The target is a PCRF domain-containing protein, shown here as an 80-residue sequence that may be one domain of a longer protein. PCRF domains are best known from the release factors that end bacterial protein synthesis.

Target sequence: MTTIPVKKELLEELVDLKLKFLYDEIDKILAKWSYESPTQLLQDAKTGVLEEAEDDAITLKHLIDQREELFNLKRDWNNL

The binder is a nanobody, a single antibody domain that grips its target mainly through three loops, CDR1, CDR2 and CDR3.

Starting binder sequence: QVQLVESGGGLVQAGDSLRLACAASGIEFFMFKMGWFRQAPGKEREYIARINSGSTYKYYADSVKGRYTISRDNAKNTAYLQMNSLKPEDTANYYCAAAGLDGIFRADNGAAYWGQGTQVTVSS

Modelled complex:
Amino acid sequence: MTTIPVKKELLEELVDLKLKFLYDEIDKILAKWSYESPTQLLQDAKTGVLEEAEDDAITLKHLIDQREELFNLKRDWNNL
Amino acid sequence: QVQLVESGGGLVQAGDSLRLACAASGIEFFMFKMGWFRQAPGKEREYIARINSGSTYKYYADSVKGRYTISRDNAKNTAYLQMNSLKPEDTANYYCAAAGLDGIFRADNGAAYWGQGTQVTVSS
């Protein structure tokens, strides 16, 4: 694996742009099903209350996981 | 330090319009849903409007639907509440609130941050 040095400010800007994209995509799914909380939508899809949203719930979980990965990255580099 | 500061309240006549603003500082604004609440003297606080971070979904309580419009400008870290066709029963202290992605404003612990409020008084 090859690494290259980057300015912290540029990396922060790129992560923030990705986070904005993730929030936009999450908002679209929540709006489609009229949910306020990702956790509530995921729970209702899992329990069958909202079985028709199963594909969107899978996508939503991946978006949430990506968001958490970026939060962990921001947390780690602020500790450096 | 996180601050939400409401402005734009005042005394108006029935039928008038007002625009409230909620200026946020100390948070990454695009990560937060924004909501408006109001509380009249002697009454419980009422959840009246919400806007998600991307402005793709808006909620209004039935008591204000059709008369109020929530909006936000993420570049200015500000949420707005346009209030039209005001009635004396709209008289209240108006609060903005911010909730994280998983927050539910109707729940007791839904909002992470609250403003101090701005008074709106509508005379007949």

Residues are numbered sequentially along each chain, not by an antibody scheme. No laboratory measurement stands behind this account: the structures and the effects on binding are all computed.

In the starting model, the nanobody sits across target helices and the loop between two of them. From CDR1, binder Phe30 packs against target Leu19, Lys20 and Tyr23, while Met31 touches Tyr23 and Phe71. In CDR2, Arg50 forms a salt bridge with target Glu36, and Asn52, Ser53 and Gly54 gather around target Asp27. Tyr57 lies against Ala31. In CDR3, Leu101 fills a pocket lined by Tyr23, Ile26, Pro38 and Arg67; Asp102 hydrogen-bonds to Ser37 and Thr39; Ile104 covers Glu36, Ser37 and Gln40; and the backbone of Phe105 hydrogen-bonds to Glu36. This design is the first current lead.

Carrying Gly103Val, the binder is predicted to bind worse than the current lead, which stays in place. Position 103, in CDR3, only grazes target Glu36, and valine does no more there than glycine. The modelled change lies next door, where binder Asp102 loses its hydrogen bond to target Ser37. The added side chain may disturb its neighbour.

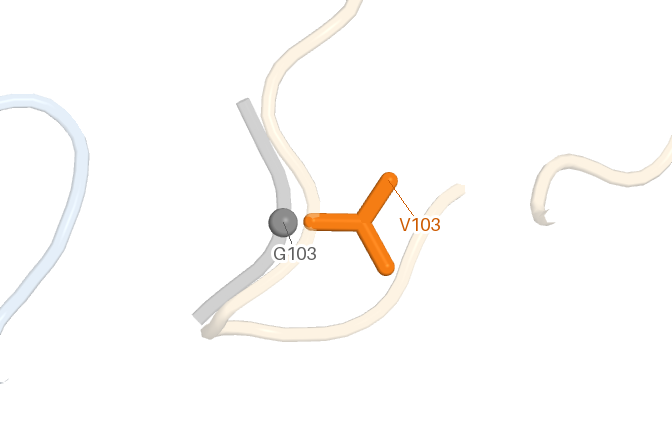
Gly103Val in close-up, with the old side chain gray and the new one orange; no target residue, which would be blue, is close enough to be drawn. Dashes in these pictures mark polar contacts in a single prediction; the description keeps to bonds found in a majority of the models.

For the binder carrying Ser53Asp and Tyr57Ile together, the association with the target is predicted to be strongly disfavored relative to the current lead, which is kept. Ser53 had hydrogen-bonded to target Asp27 through both backbone and side chain, and Tyr57 had lain against Ala31. The model offers no dependable placement for either replacement. An aspartate facing Asp27 would set two negative charges near each other, a plausible penalty, but the pair cannot be separated.

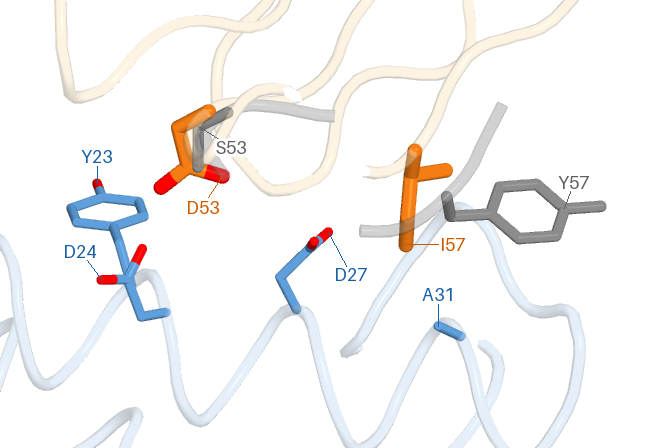
Ser53Asp and Tyr57Ile in close-up, with target residues Tyr23, Asp24, Asp27 and Ala31.

With Phe30Ala, predicted binding weakens greatly, and the lead does not change. Phe30 is the CDR1 side chain resting on target Leu19, Lys20 and Tyr23. Alanine keeps only a stub of it, and the modelled pose can no longer be trusted. Losing a large nonpolar surface is the likely cost.

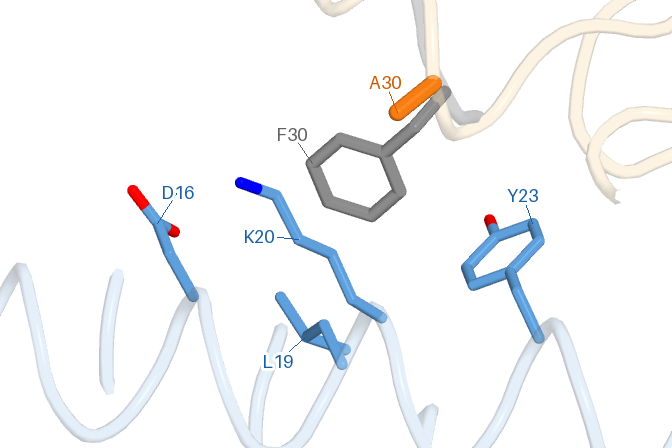
Phe30Ala laid onto the earlier design's pose, with target residues Asp16, Leu19, Lys20 and Tyr23.

The variant with Arg50Leu is predicted to underperform the current lead by a wide margin, so arginine remains. In CDR2, Arg50 had packed on target Glu36 and paired with its negative charge. Leucine holds no steady contact with the target, and binder Asp102 also loses its hydrogen bond to Ser37. An uncharged side chain cannot replace the salt bridge, which probably accounts for much of the loss.

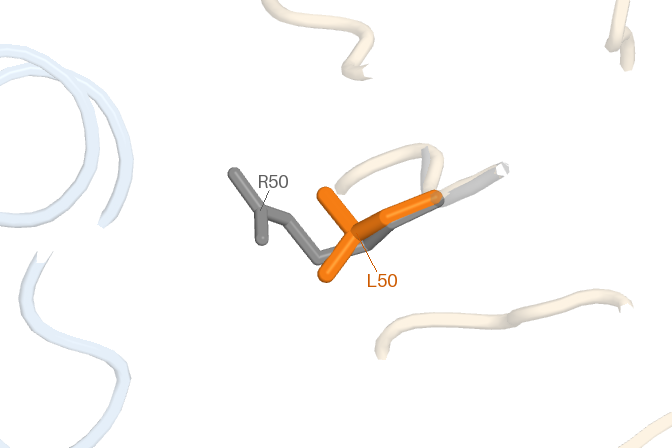
Arg50Leu in close-up, with the old binder laid onto the new pose; no target residue is close enough to be drawn.

Ile104Val leaves the predicted hold of the binder on the target about as it was, and the lead keeps its isoleucine. In CDR3, Ile104 had packed on target Glu36, Ser37 and Gln40; the shorter valine still packs on Glu36 but not on the other two. Both side chains are compact and nonpolar, which may be why the smaller contact costs so little.

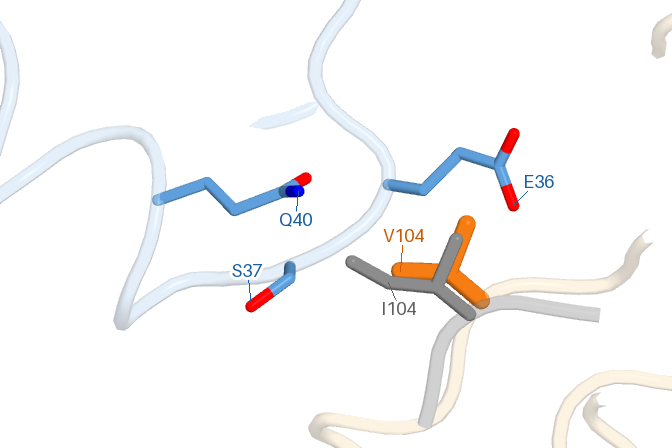
Ile104Val in close-up, with target residues Glu36, Ser37 and Gln40.

Carrying Leu101Val, the binder is predicted to bind far worse than the current lead, which stands. Leu101 is the CDR3 side chain set among target Tyr23, Ile26, Pro38 and Arg67. Valine is also nonpolar but shorter, and its modelled position is unreliable. The likeliest reading is that it fills this pocket poorly.

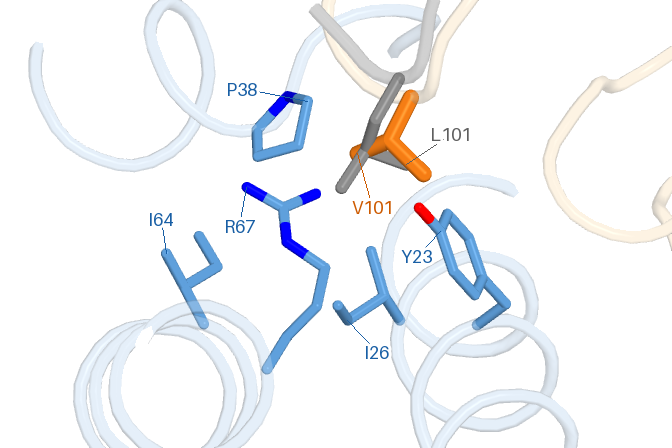
Leu101Val in close-up, with target residues Tyr23, Ile26, Pro38, Ile64 and Arg67.

For the binder carrying Asn52Ser, the association with the target is predicted to be favored over the current lead, and this variant takes its place. Asn52, in CDR2, had only packed against target Asp27; Ser52 hydrogen-bonds to it instead. Nearby, binder Thr56 now packs on and hydrogen-bonds to the same aspartate. A small hydroxyl side chain appears to suit this acidic spot, perhaps partly by letting Thr56 join in.

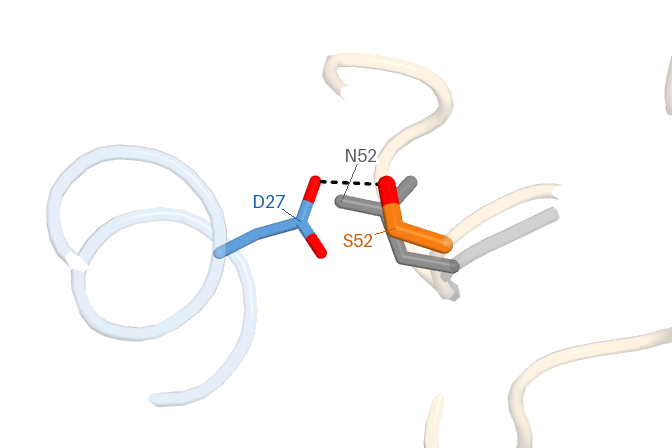
Asn52Ser in close-up, with target residue Asp27.

With Tyr57His and Phe105Asn combined, predicted binding weakens greatly, and the Ser52 design remains the lead. Tyr57 had packed on target Ala31, while Phe105 had supplied a backbone hydrogen bond to Glu36. Neither new residue can be placed with assurance. Both substitutions trade an aromatic side chain for a more polar one, but nothing here shows which does the damage.

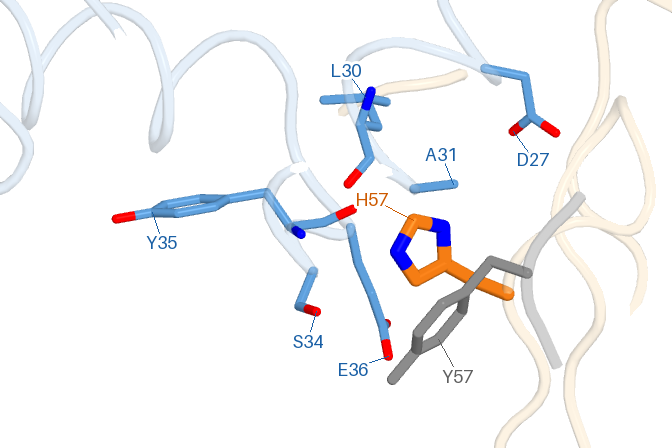
Tyr57His in close-up, with target residues Asp27, Leu30, Ala31, Ser34, Tyr35 and Glu36.

The variant with Phe30His and Arg50Lys is predicted to underperform the current lead by a wide margin, and neither substitution is kept. Phe30 had packed on target Leu19, Lys20 and Tyr23; Arg50 had held Glu36 by packing and a salt bridge. The model is unsure where both replacements go. Histidine is more polar than phenylalanine, a possible handicap on that surface, whereas lysine keeps the positive charge. Their separate effects remain unknown.

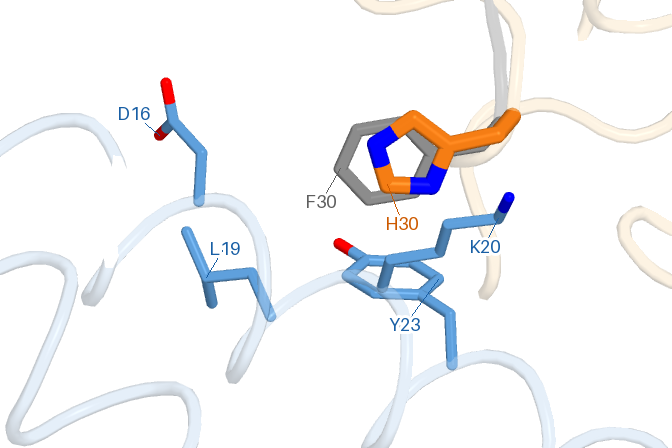
Phe30His laid onto the earlier design's pose, with target residues Asp16, Leu19, Lys20 and Tyr23.

Phe105Pro leaves the predicted hold of the binder on the target much looser, so the lead is unchanged. Phe105 contributes through its backbone, which hydrogen-bonds to target Glu36. With proline the contact cannot be modelled reliably. Proline lacks the backbone N–H that other residues carry and is also stiffer, so it may well be unable to preserve this link.

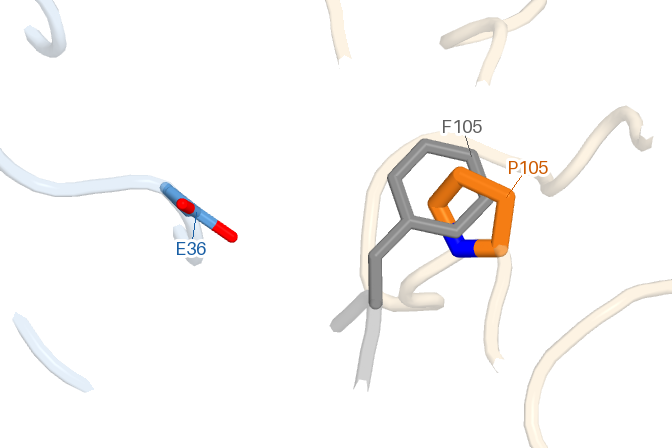
Phe105Pro in close-up, with target residue Glu36.

Carrying Ile104Tyr, the binder is predicted to bind far worse than the current lead, which retains isoleucine. Tyrosine still packs on target Glu36 and Ser37, as isoleucine does in this lead, and binder Asp102 gains a contact with Pro38. Against that, binder Thr56 no longer packs on Asp27. These contacts do not explain so large a drop; tyrosine's greater bulk may be a poor fit.

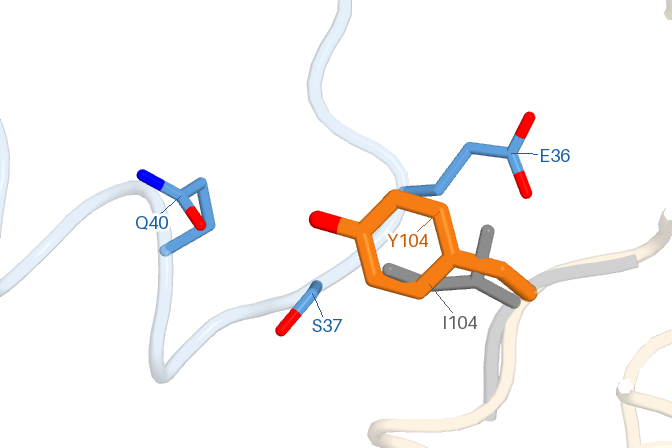
Ile104Tyr in close-up, with target residues Glu36, Ser37 and Gln40.

For the binder carrying Phe30Trp, the association with the target is predicted to be disfavored relative to the current lead, which is retained. Tryptophan keeps all three of phenylalanine's packing partners, target Leu19, Lys20 and Tyr23. Elsewhere, the side chain of binder Thr56 loses a hydrogen bond to the backbone of Asp27. The larger ring system may fit less well, though its own contacts do not show why.

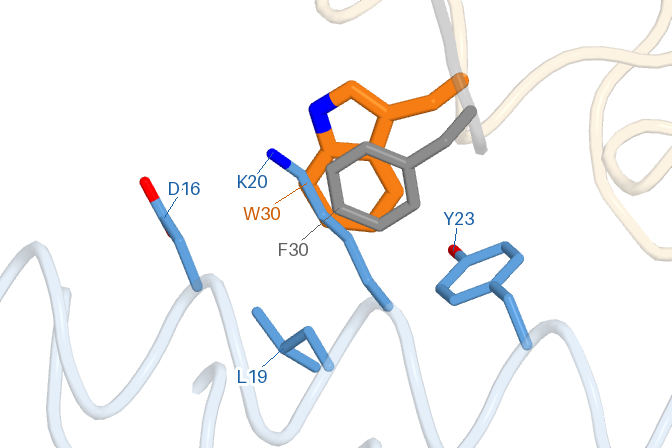
Phe30Trp in close-up, with target residues Asp16, Leu19, Lys20 and Tyr23.

With Phe30Ala and Asp102Gly together, predicted binding weakens greatly, and the lead stays as it was. Phe30 had covered target Leu19, Lys20 and Tyr23, and Asp102 had hydrogen-bonded to Ser37 and Thr39. Neither replacement has a trustworthy modelled position. Glycine has no side chain with which to make Asp102's bonds, but Phe30Ala is already predicted to be very costly alone, so the share due to glycine is unclear.

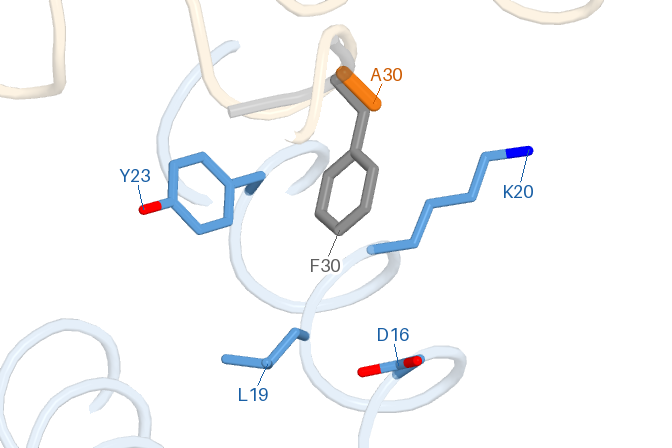
Phe30Ala from the paired variant, laid onto the earlier design's pose, with target residues Asp16, Leu19, Lys20 and Tyr23.

The variant with Thr56Arg and Gly103Ala is predicted to outperform the current lead, and both substitutions are carried forward. Thr56 had packed on and hydrogen-bonded to target Asp27. Arg56 forms salt bridges with Asp24 and Asp27, although it also lies near the like charge of Lys28. Ala103 merely grazes Glu36, as glycine did. Elsewhere, binder Lys33 gains a salt bridge with Glu36. Arginine's charge suits the two aspartates, but the pair was not tested apart.

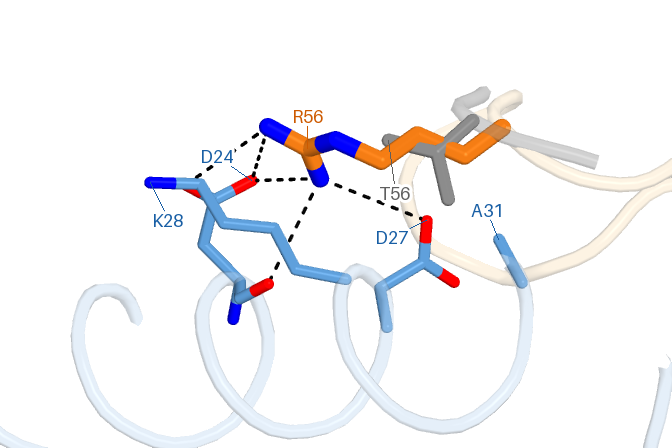
Thr56Arg in close-up, with target residues Asp24, Asp27, Lys28 and Ala31.

Ser53Asp with Leu101Phe leaves the predicted hold of the binder on the target much looser, and neither enters the lead. Ser53 had made a backbone hydrogen bond to target Asp27; Leu101 had packed on Tyr23, Ile26, Pro38 and Arg67. Both new side chains lack a credible placement. Negative charge near Asp27 and a bulkier ring in the leucine pocket are each plausible faults, but they cannot be weighed separately.

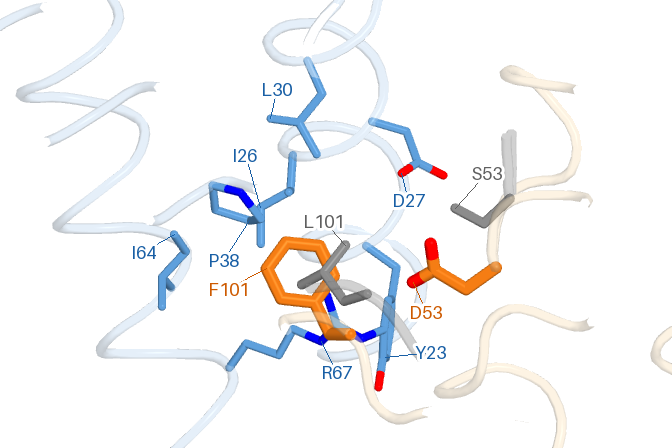
Ser53Asp and Leu101Phe in close-up, with target residues Tyr23, Ile26, Asp27, Leu30, Pro38, Ile64 and Arg67.

Carrying Ile104Lys, the binder is predicted to bind far worse than the current lead, which is unaltered. Ile104 had packed on target Glu36 and Ser37, and lysine's position there is uncertain. Glu36 might seem to invite a positive charge, yet the prediction gives no sign of a benefit. Giving up a compact nonpolar side chain is the probable cost.

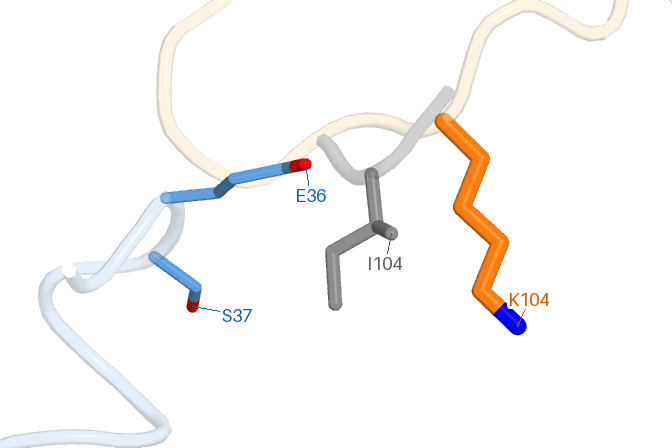
Ile104Lys in close-up, with target residues Glu36 and Ser37.

For the binder carrying Ala103Arg, the association with the target is predicted to be strongly disfavored relative to the current lead, so alanine stays. Ala103 had only skimmed target Glu36, and the arginine cannot be located with confidence. The old contacts explain little; a long side chain may simply be hard to accommodate here.

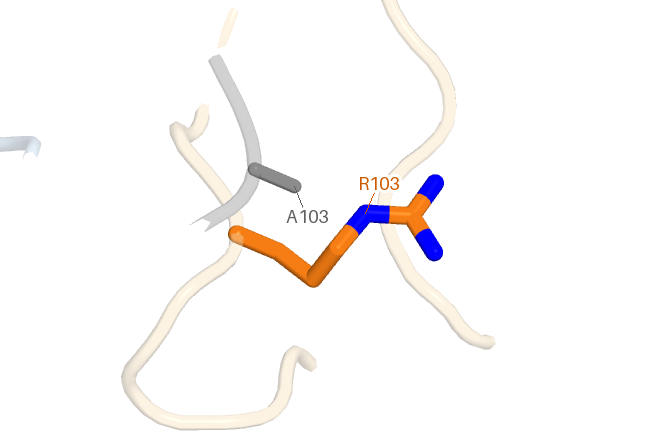
Ala103Arg in close-up; no target residue is close enough to be drawn.

With Tyr57Gln, predicted binding improves, and glutamine joins the lead. Tyr57 had packed on target Ala31 and Ser34. Gln57 keeps the contact with Ala31, gives up Ser34, and uses its side chain to hydrogen-bond to the backbone of Leu30 and Tyr35. Binder Arg56 also comes to rest on Ala31. The new polar bonds plausibly outweigh the lost aromatic surface.

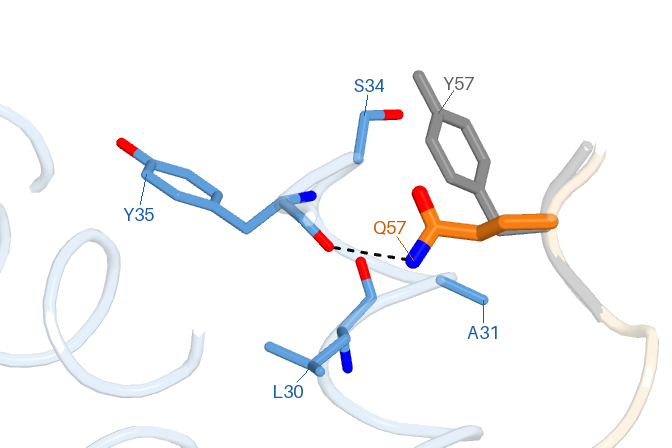
Tyr57Gln in close-up, with target residues Leu30, Ala31, Ser34 and Tyr35.

The variant with Phe30Thr is predicted to underperform the current lead by a wide margin, and phenylalanine is retained. Threonine only brushes target Lys20 and Tyr23 and loses Leu19. Binder Glu28 also gives up its salt bridge with Lys74, along with an unfavorable approach to Asp16. The smaller, more polar side chain probably leaves too little packing.

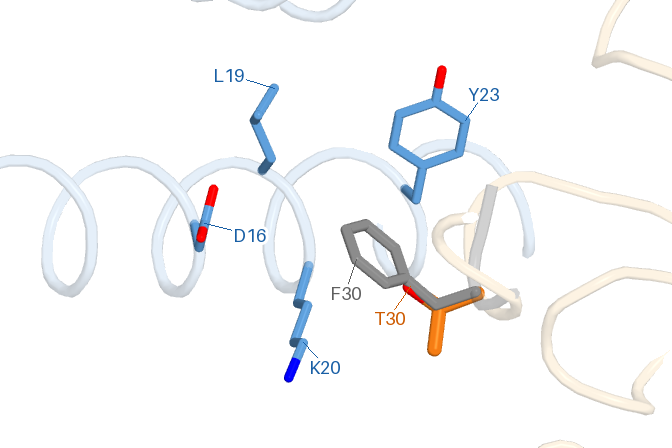
Phe30Thr in close-up, with target residues Asp16, Leu19, Lys20 and Tyr23.

The best design overall is therefore the one carrying Asn52Ser, Thr56Arg, Tyr57Gln and Gly103Ala, predicted to bind far better than the starting binder.

Final binder sequence: QVQLVESGGGLVQAGDSLRLACAASGIEFFMFKMGWFRQAPGKEREYIARISSGSRQKYYADSVKGRYTISRDNAKNTAYLQMNSLKPEDTANYYCAAAGLDAIFRADNGAAYWGQGTQVTVSS

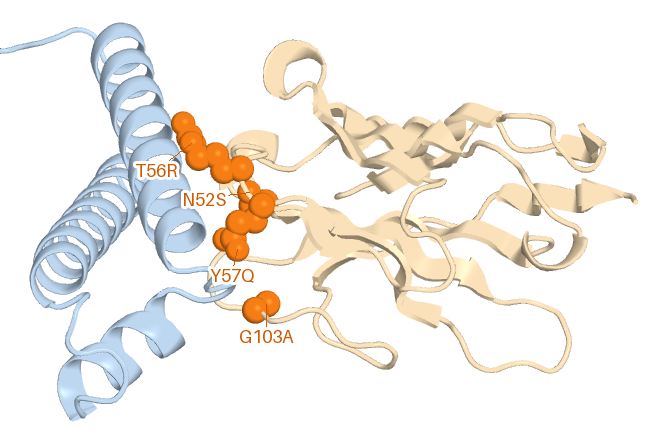
The whole final complex, target pale blue and binder pale orange, with the side chains that differ from the start as orange spheres.

For this target, the predictions favor a nonpolar core ringed by well-placed charge and hydrogen bonds. Position 30 calls for phenylalanine against Leu19, Lys20 and Tyr23: alanine and threonine are far worse, and tryptophan is worse despite equal contacts. Position 101 wants leucine in its pocket; valine fails alone, and phenylalanine only in company. Position 104 accepts isoleucine or valine, but not tyrosine or lysine.

Around the acidic residues, arginine at 50 answers Glu36, and leucine cannot stand in for it; lysine was tried only beside another change. Serine at 52 suits Asp27, and arginine at 56 looks favorable near Asp24 and Asp27, though it arrived with Gly103Ala. Aspartate at 53 is best avoided with caution, since it was never tested alone. Glutamine at 57 pairs polar bonds with packing on Ala31; isoleucine and histidine there remain unresolved.

In CDR3, position 105 should keep its backbone bond to Glu36, which argues against proline. Asp102 is worth keeping for its bonds to Ser37 and Thr39, although its own weight was not isolated. Position 103 is best kept small: valine and arginine are both disfavored, while alanine is tolerated in the best design.